Substitutions in a minibinder against an SRPBCC family protein

A loop tyrosine stood out at the binding site of the target, an SRPBCC family protein from Actinomycetota: its aromatic residue met both the second and third helices of a 93-residue minibinder. All structures and binding effects described here were predicted by computation, and none was measured at the bench.

Target sequence: MPRFEDSAVSNAQVEEVWKLLYDPARFPEWWAGIETVEPEPGDEGHAARFTYYPSGYPDYPMPQLLETSRDNRRVVVSCLVSDLHFRWLLEPLASGDTRIRVEVDIPPEEAHRLATQKTVIRQSLAQLAALAAEAASDSGA

Starting binder: GNRREYLEELLRLMEAGDERALELFLIAAIYLSIVRGEKEGLPPEEANEFREFLLERARALHRRGRFRSAEEIDRTLRRFVREAYEEWRRERQ

In silico complex, binder last:
Amino acid sequence: MPRFEDSAVSNAQVEEVWKLLYDPARFPEWWAGIETVEPEPGDEGHAARFTYYPSGYPDYPMPQLLETSRDNRRVVVSCLVSDLHFRWLLEPLASGDTRIRVEVDIPPEEAHRLATQKTVIRQSLAQLAALAAEAASDSGA
Amino acid sequence: GNRREYLEELLRLMEAGDERALELFLIAAIYLSIVRGEKEGLPPEEANEFREFLLERARALHRRGRFRSAEEIDRTLRRFVREAYEEWRRERQ
Repeated sequence: MPRFEDSAVSNAQVEEVWKLLYDPARFPEWWAGIETVEPEPGDEGHAARFTYYPSGYPDYPMPQLLETSRDNRRVVVSCLVSDLHFRWLLEPLASGDTRIRVEVDIPPEEAHRLATQKTVIRQSLAQLAALAAEAASDSGA
Repeated sequence: GNRREYLEELLRLMEAGDERALELFLIAAIYLSIVRGEKEGLPPEEANEFREFLLERARALHRRGRFRSAEEIDRTLRRFVREAYEEWRRERQ
């Protein structure tokens, strides 16, 4: 089973990182490979759905499920047409900074995607950490 | 997991004659085409050309298909995308 995890530290409080992580409309700002997002509120009302369009493939709708827990500082993004899962976790640090962790599960039949997903996630972590830190500096000034 | 649940819903819609079945079918085919294109190292322009080639044929497959299970839909779609890629590649020589 291909899986990996990665992490980064943001010079921002957990609340600033959370604002970027829990809202799929913000994903194009930091999640590498996501060009646009369309929210799709479901009739069931217990989990948010959205569609993203990948960079370079603007006509390819990719339906996703978003599950959030503010109390557990967790966001799970999972594909609706695959068993690809991204589990994001935020940990406040004593410094006031935030450790951002992501655990990725890749279906075995998609194992060739491991190296690409590691690269995308490394870039996305760096971008999310930087964006949150910029937001924290602006609001704290 | 989610893929199985997706294909089970697709099967239910097909059996009911629900018009939404085509959309779900095409989305599943599109996903597999992206997975295949990444496996083959296709640059974005070629991946888009393959997707267009695939989608016309996927609509026909949906119209003709008689499926008894989510597993059969999955196997059929995976074989279909593989064969379509091989055909598309041959035509580009």

That target tyrosine, Tyr60, lay against binder Ile30, Ile34 and Arg51. The binder's first helix met the target stretch from Ser78 to Asp83, while its second also reached target Glu110, His112 and Arg113. Each variant was built on the baseline, meaning the best design so far, and its substitutions were carried forward only if it became the new baseline.

Variant 1. In the presence of p.Tyr6Phe, p.Lys39Ile and p.Arg51Met, predicted binding was diminished. Binder Phe6 kept the tyrosine's packing, Ile39 left target His112 for Tyr57 and Tyr60, and Met51 gave up the salt bridge to target Asp59. Binder Tyr31 and Glu38 also lost their polar links to target Arg113. No single substitution could be blamed.

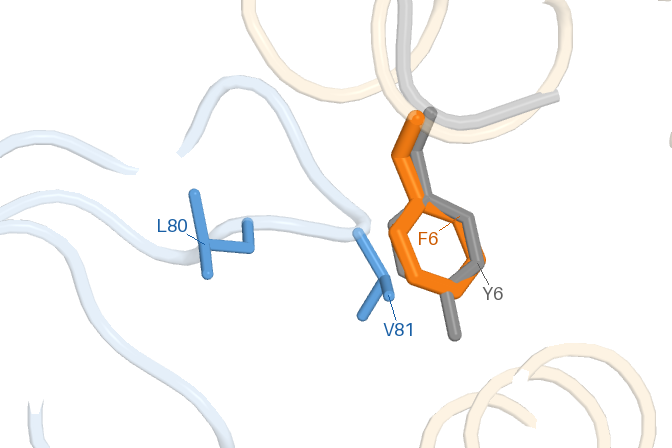
The p.Tyr6Phe substitution, with the old side chain gray, the new one orange, and target Leu80 and Val81 blue. The close-ups each come from a single predicted structure, whose polar contacts are dashed; the discussion ignores those that don't recur across predictions.

Variant 2. In comparison to the baseline, the binder carrying p.Glu38Ile and p.Ala47Leu showed a loss of computed affinity. Leu47, in the binder's third helix, added packing against target Tyr57 and Tyr60. However, target Arg113 lost its salt bridge to binder position 38 and its hydrogen bond to binder Tyr31, which may have outweighed the hydrophobic gain.

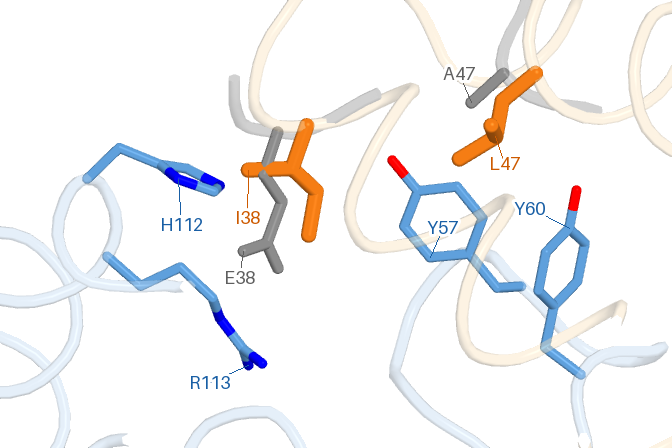
The p.Ala47Leu and p.Glu38Ile substitutions with target Tyr57, Tyr60, His112 and Arg113.

Variant 3. Modelled binding by the variant with p.Ile27Leu and p.Glu38Asp trailed that of the baseline. Binder Leu27 touched target Pro61 as well as Pro63, but Asp38 found no lasting partner. Aspartate keeps glutamate's charge with one methylene less, and was probably too short to reach target Arg113.

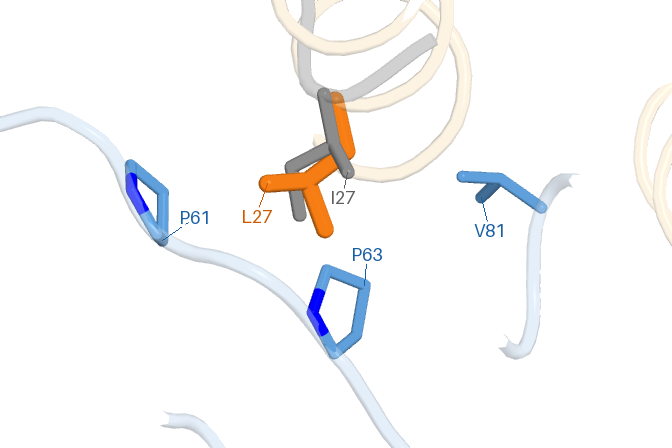
The p.Ile27Leu substitution with target Pro61, Pro63 and Val81.

Variant 4. When p.Ile34Met was introduced into the baseline, predicted binding improved. This residue of the binder's second helix rested against target Tyr60 and Met62 both before and after, so the longer, unbranched methionine presumably fitted the same hydrophobic surface better. The variant became the baseline.

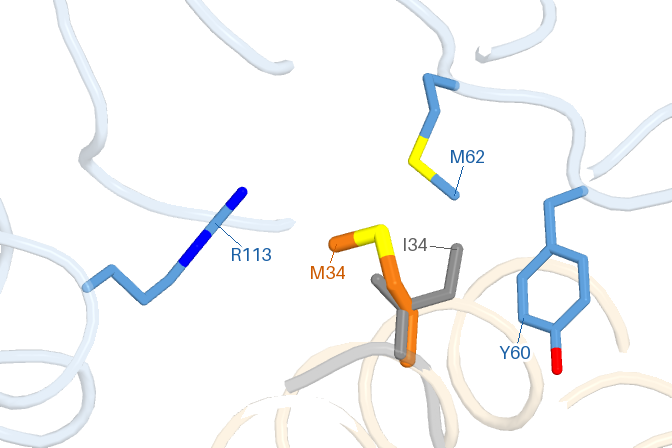
The p.Ile34Met substitution with target Tyr60, Met62 and Arg113.

Variant 5. With p.Tyr31Trp in place, the binder was predicted to underperform the baseline by a wide margin. From the second helix, binder Tyr31 had hydrogen-bonded to target Ser82, Glu110 and Arg113. Tryptophan kept most of the packing but none of those bonds, and binder Val35 lost its hold on target Glu110 and His112. The pocket seemed to need the tyrosine hydroxyl.

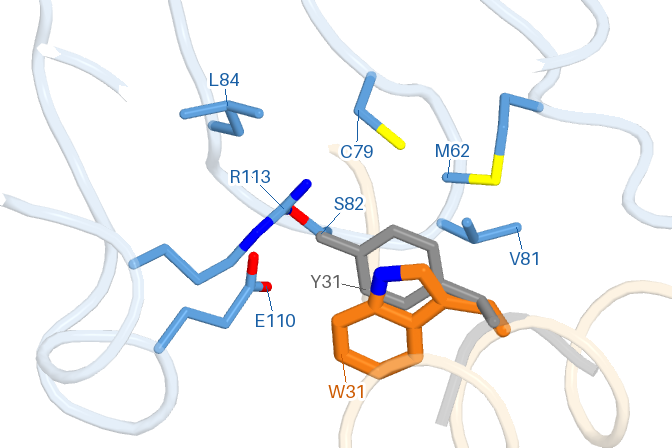
The p.Tyr31Trp substitution with target Met62, Ser82, Glu110 and Arg113.

Variant 6. Once p.Arg51Asn was made, the binder was expected to grip the target about as tightly as the baseline did. Binder Asn51 stayed against target Tyr60 without the salt bridge to Asp59, while new packing appeared at target Pro54, Tyr57 and Pro61. The bridge was apparently dispensable or compensated. The baseline kept Arg51.

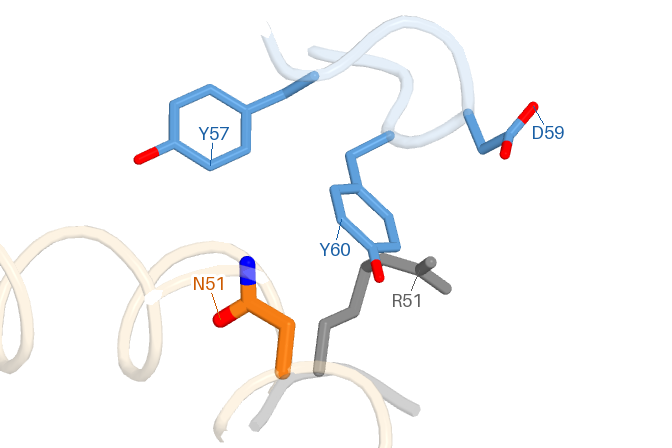
The p.Arg51Asn substitution with target Tyr57, Asp59 and Tyr60.

Variant 7. In the presence of p.Met34Asp, p.Leu42Tyr and p.Arg51Leu, modelled binding weakened. Binder Asp34 formed a salt bridge to target Arg113 but set a charge against Tyr60 and Met62, probably at a cost in desolvation. Binder loop residue 42 still only grazed target Tyr57, and binder Leu51 could not pair electrostatically with target Asp59.

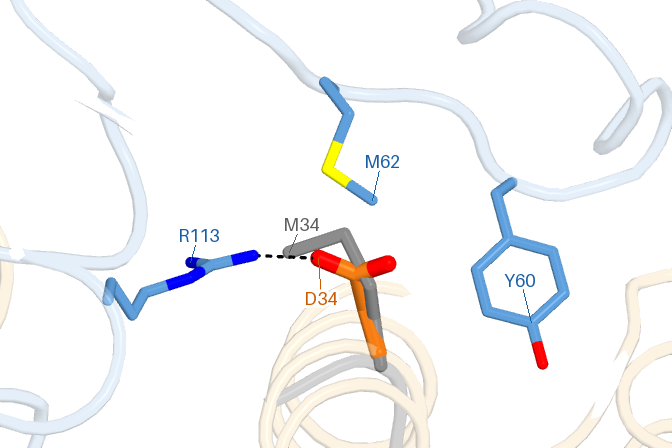
The p.Met34Asp substitution with target Tyr60, Met62 and Arg113.

Variant 8. Compared with the baseline, the binder carrying p.Tyr6Phe alone showed lower predicted affinity. The ring, on the first helix, still lay against target Leu80 and Val81, but binder Asn2 lost its hydrogen bond to target Ser78. Removing the hydroxyl may have acted indirectly, by changing how the helix sat.

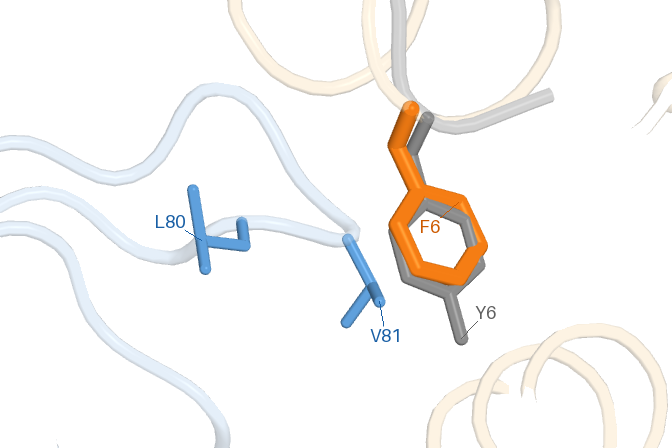
The p.Tyr6Phe substitution with target Leu80 and Val81.

Variant 9. Computed binding by the variant with p.Ile27Phe and p.Leu42Phe fell far behind that of the baseline. Binder Phe27 added target Pro61 to its contact with Pro63, and Phe42 merely brushed target Tyr57, as leucine had. The contacts did not explain the drop.

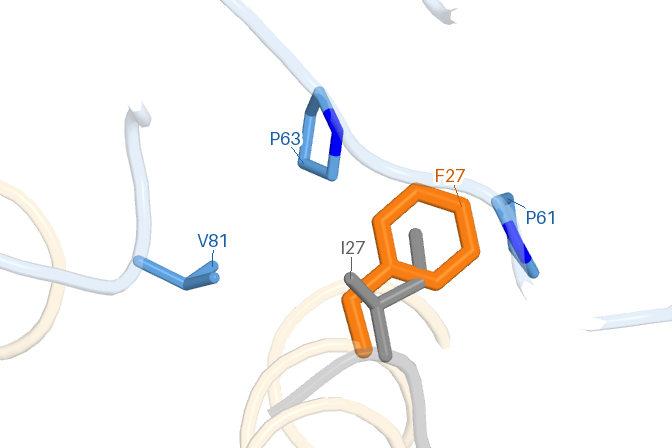
The p.Ile27Phe substitution with target Pro61, Pro63 and Val81.

Variant 10. When p.Asn2Arg, p.Lys39Trp and p.Ala47Gln were introduced, predicted binding declined steeply. Binder Arg2 traded hydrogen bonds with target Ser78 and the Cys79 backbone for a salt bridge to target Glu67. Binder Trp39 and Gln47 settled against target Tyr57, leaving His112 and Tyr60 respectively. Target Arg113 again lost its polar links to binder Tyr31 and Glu38, so several losses could have contributed.

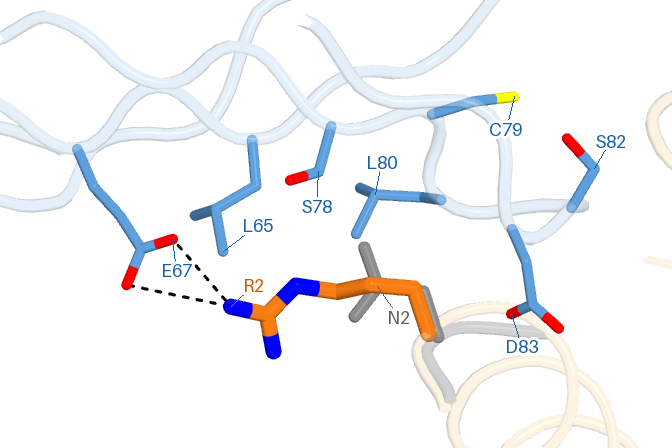
The p.Asn2Arg substitution with target Glu67, Ser78, Cys79 and Asp83.

Variant 11. With p.Glu15Arg and p.Arg51Asn in place, the binder was predicted to roughly match the baseline. Binder position 15 made no persistent target contact with either charge, and Asn51 again kept target Tyr60 while releasing Asp59. Neither substitution was carried forward from this variant.

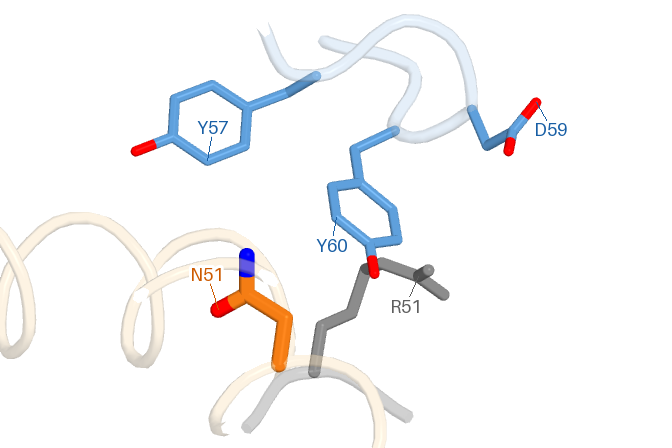
The p.Arg51Asn substitution with target Tyr57, Asp59 and Tyr60.

Variant 12. Once p.Tyr6Glu, p.Met34Phe and p.Arg78Phe were made, the binder was expected to grip more tightly than the baseline did. Binder Phe34 reached target Tyr57 in addition to Tyr60 and Met62. Binder Glu6 exchanged packing on target Val81 for a salt bridge to Arg49, while Phe78, in the binder's fourth helix, lost arginine's pairing with target Glu109. Broader aromatic packing was a plausible source of the gain, though it was not isolated. All three substitutions entered the baseline.

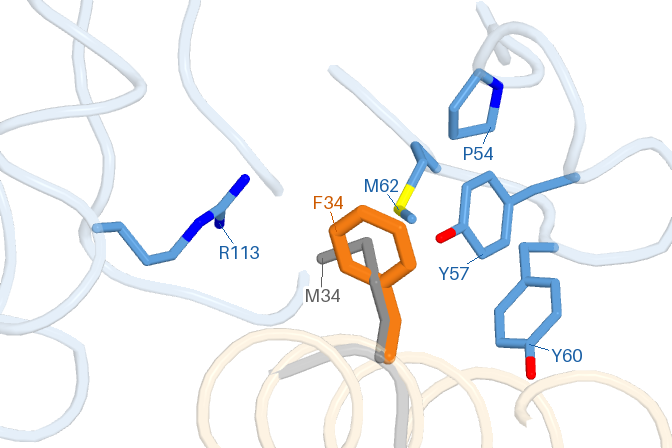
The p.Met34Phe substitution with target Tyr57, Tyr60 and Met62.

Variant 13. In the presence of p.Asn48Leu, predicted binding was greatly diminished. The binder could no longer be placed reliably on the target. Asn48, in its third helix, had only skimmed target Tyr60, so the earlier contacts offered no explanation.

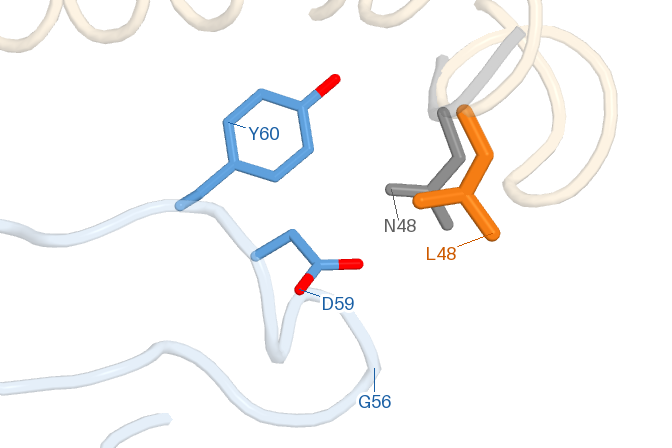
The p.Asn48Leu variant laid onto the earlier pose, with target Gly56, Asp59 and Tyr60.

Variant 14. In comparison to the baseline, the binder carrying p.Glu6Pro, p.Ile27Leu and p.Ala28Glu showed a large loss of computed affinity. Its position on the target was too uncertain to assign contacts. Proline could have distorted the first helix and could not replace the salt bridge to target Arg49, while binder Glu28 may have put a charge beside hydrophobic target Val81.

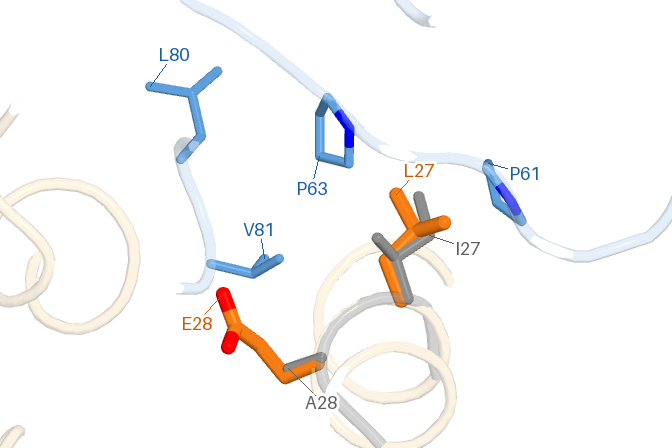
The p.Ile27Leu and p.Ala28Glu substitutions laid onto the earlier pose, with target Pro61, Pro63, Leu80 and Val81.

Variant 15. Modelled binding by the variant with p.Glu6Tyr and p.Arg51Asn surpassed that of the baseline. Salt bridges to target Arg49 and Asp59 disappeared, but the restored binder Tyr6 covered target Val81 as well as Leu80. Binder Asn2 regained a backbone hydrogen bond to target Asp83, and binder Asn48 bonded to the backbone of target Gly56. The earlier neutrality of p.Arg51Asn pointed toward the tyrosine, although that evidence came from a different baseline. Both substitutions were carried forward.

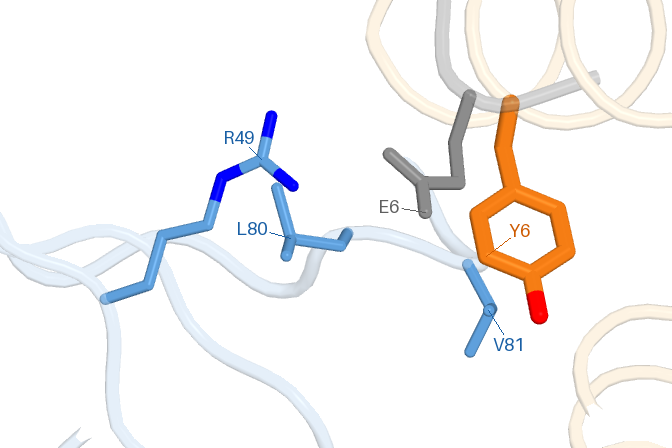
The p.Glu6Tyr substitution with target Arg49, Leu80 and Val81.

Variant 16. When p.Tyr31Ile was introduced into the baseline, predicted binding declined sharply. Isoleucine made hydrophobic contact with target Met62, Pro63 and Val81 but could not hydrogen-bond to Ser82, Glu110 or Arg113. As with tryptophan, loss of that polar network was the likely cause.

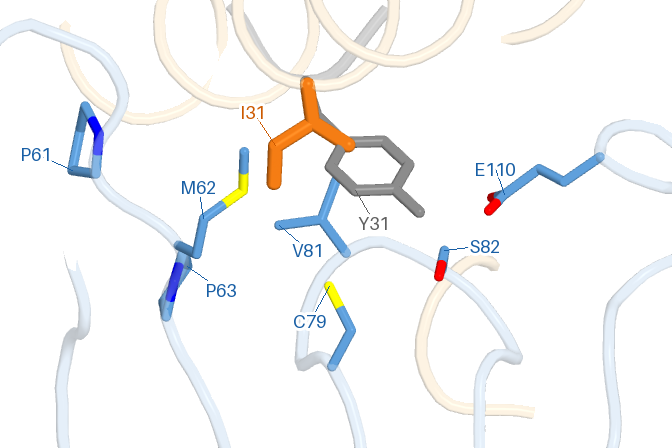
The p.Tyr31Ile substitution with target Met62, Pro63, Val81, Ser82 and Glu110.

Variant 17. With p.Val35Trp in place, the binder was computed to underperform the baseline. Tryptophan kept the packing on target Glu110, leaned on His112 and bonded to the Glu109 backbone, but the binder's backbone hydrogen bond to target His112 vanished. The bulky ring may have prevented a close approach of the second helix.

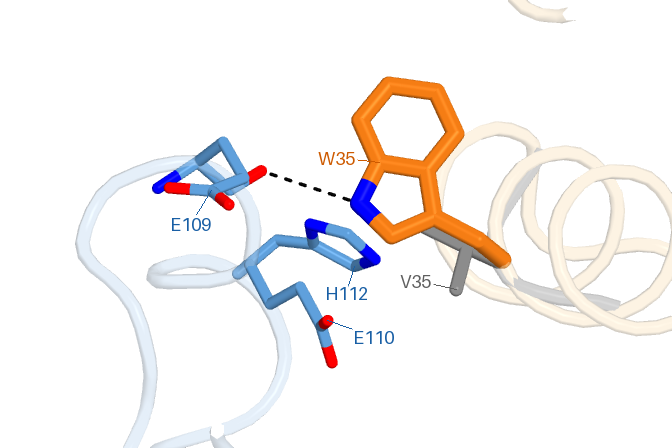
The p.Val35Trp substitution with target Glu109, Glu110 and His112.

Variant 18. Once p.Phe34Leu, p.Val35Met and p.Glu38Ala were made, the binder was expected to grip far more loosely than the baseline did. Binder Leu34 kept phenylalanine's partners, but Met35 lost the backbone bond to target His112, and Ala38 the salt bridge to target Arg113. Binder Tyr31 also lost packing on target Met62 and its hydrogen bond to Ser82, suggesting a disturbance along the second helix.

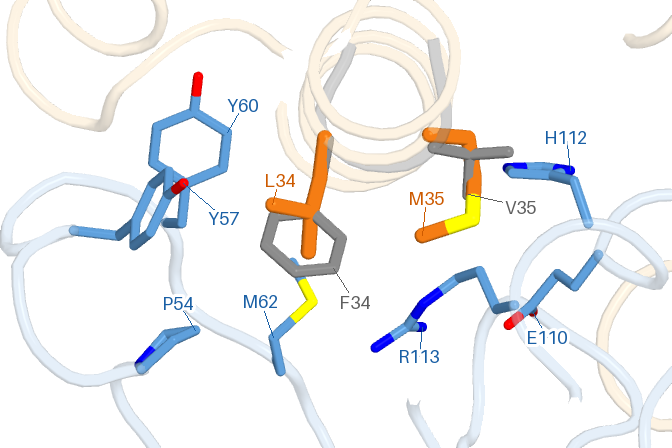
The p.Phe34Leu and p.Val35Met substitutions with target Tyr57, Tyr60, Met62, Glu110 and Arg113.

Variant 19. In the presence of p.Glu38Trp and p.Pro44Thr, predicted binding was much diminished. Binder Trp38 lay against target His112 and Arg113 with no charge to offer, while Thr44 touched target Tyr57 as proline had. The binder's first helix gained contacts with target Arg49 and Pro63 but lost others with Cys79, Leu80 and Ser82. The missing salt bridge and this rearrangement may both have mattered.

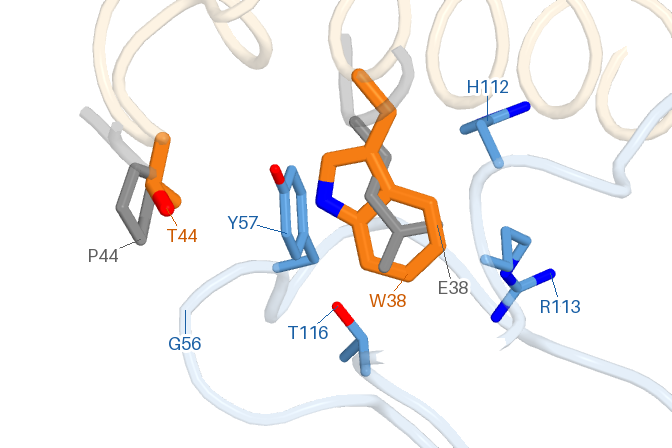
The p.Glu38Trp and p.Pro44Thr substitutions with target Tyr57, His112 and Arg113.

The best design overall was variant 15, which differed from the start by p.Ile34Phe, p.Arg51Asn and p.Arg78Phe. It was predicted to bind far better than the starting binder, and its interface was modelled with confidence.

Final binder: GNRREYLEELLRLMEAGDERALELFLIAAIYLSFVRGEKEGLPPEEANEFNEFLLERARALHRRGRFRSAEEIDRTLFRFVREAYEEWRRERQ

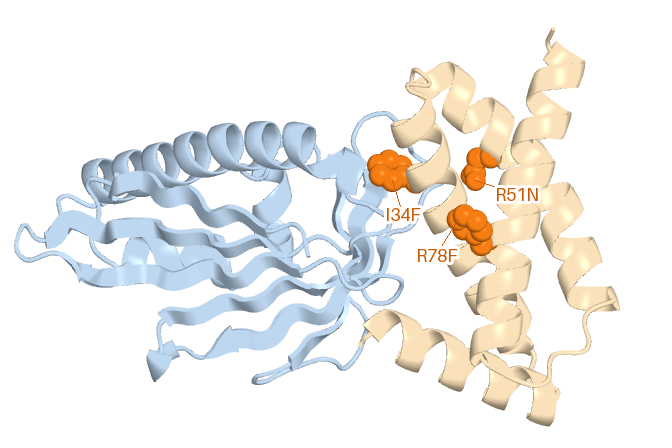
The final complex, with the target pale blue, the binder pale orange and side chains that differ from the start as orange spheres.

The predictions favored an interface centered on the binder's second helix. Tyrosine at position 31 combined ring packing with hydrogen bonds to target Ser82, Glu110 and Arg113, and both replacements fared far worse. Position 34 suited a sizeable hydrophobic side chain against target Tyr60 and Met62: methionine beat isoleucine, and phenylalanine, adopted alongside other substitutions, also reached target Tyr57. Glutamate at position 38 had the charge and length to pair with target Arg113. Every variant replacing it lost ground, though each carried other substitutions too.

Around that core, the predictions favored binder Asn2 for hydrogen bonding and Tyr6 for packing along target Ser78 to Asp83, together with binder Ile27, a compact Val35 and a polar Asn48. Salt bridges from binder positions 51 and 78 appeared expendable. The features to avoid were extra bulk at binder position 35, leucine at 48 and, on the weaker evidence of combined substitutions, a charge at 34 or a ring at 27. New contacts generally did not repay the loss of the polar bonds around target Ser82, His112 and Arg113.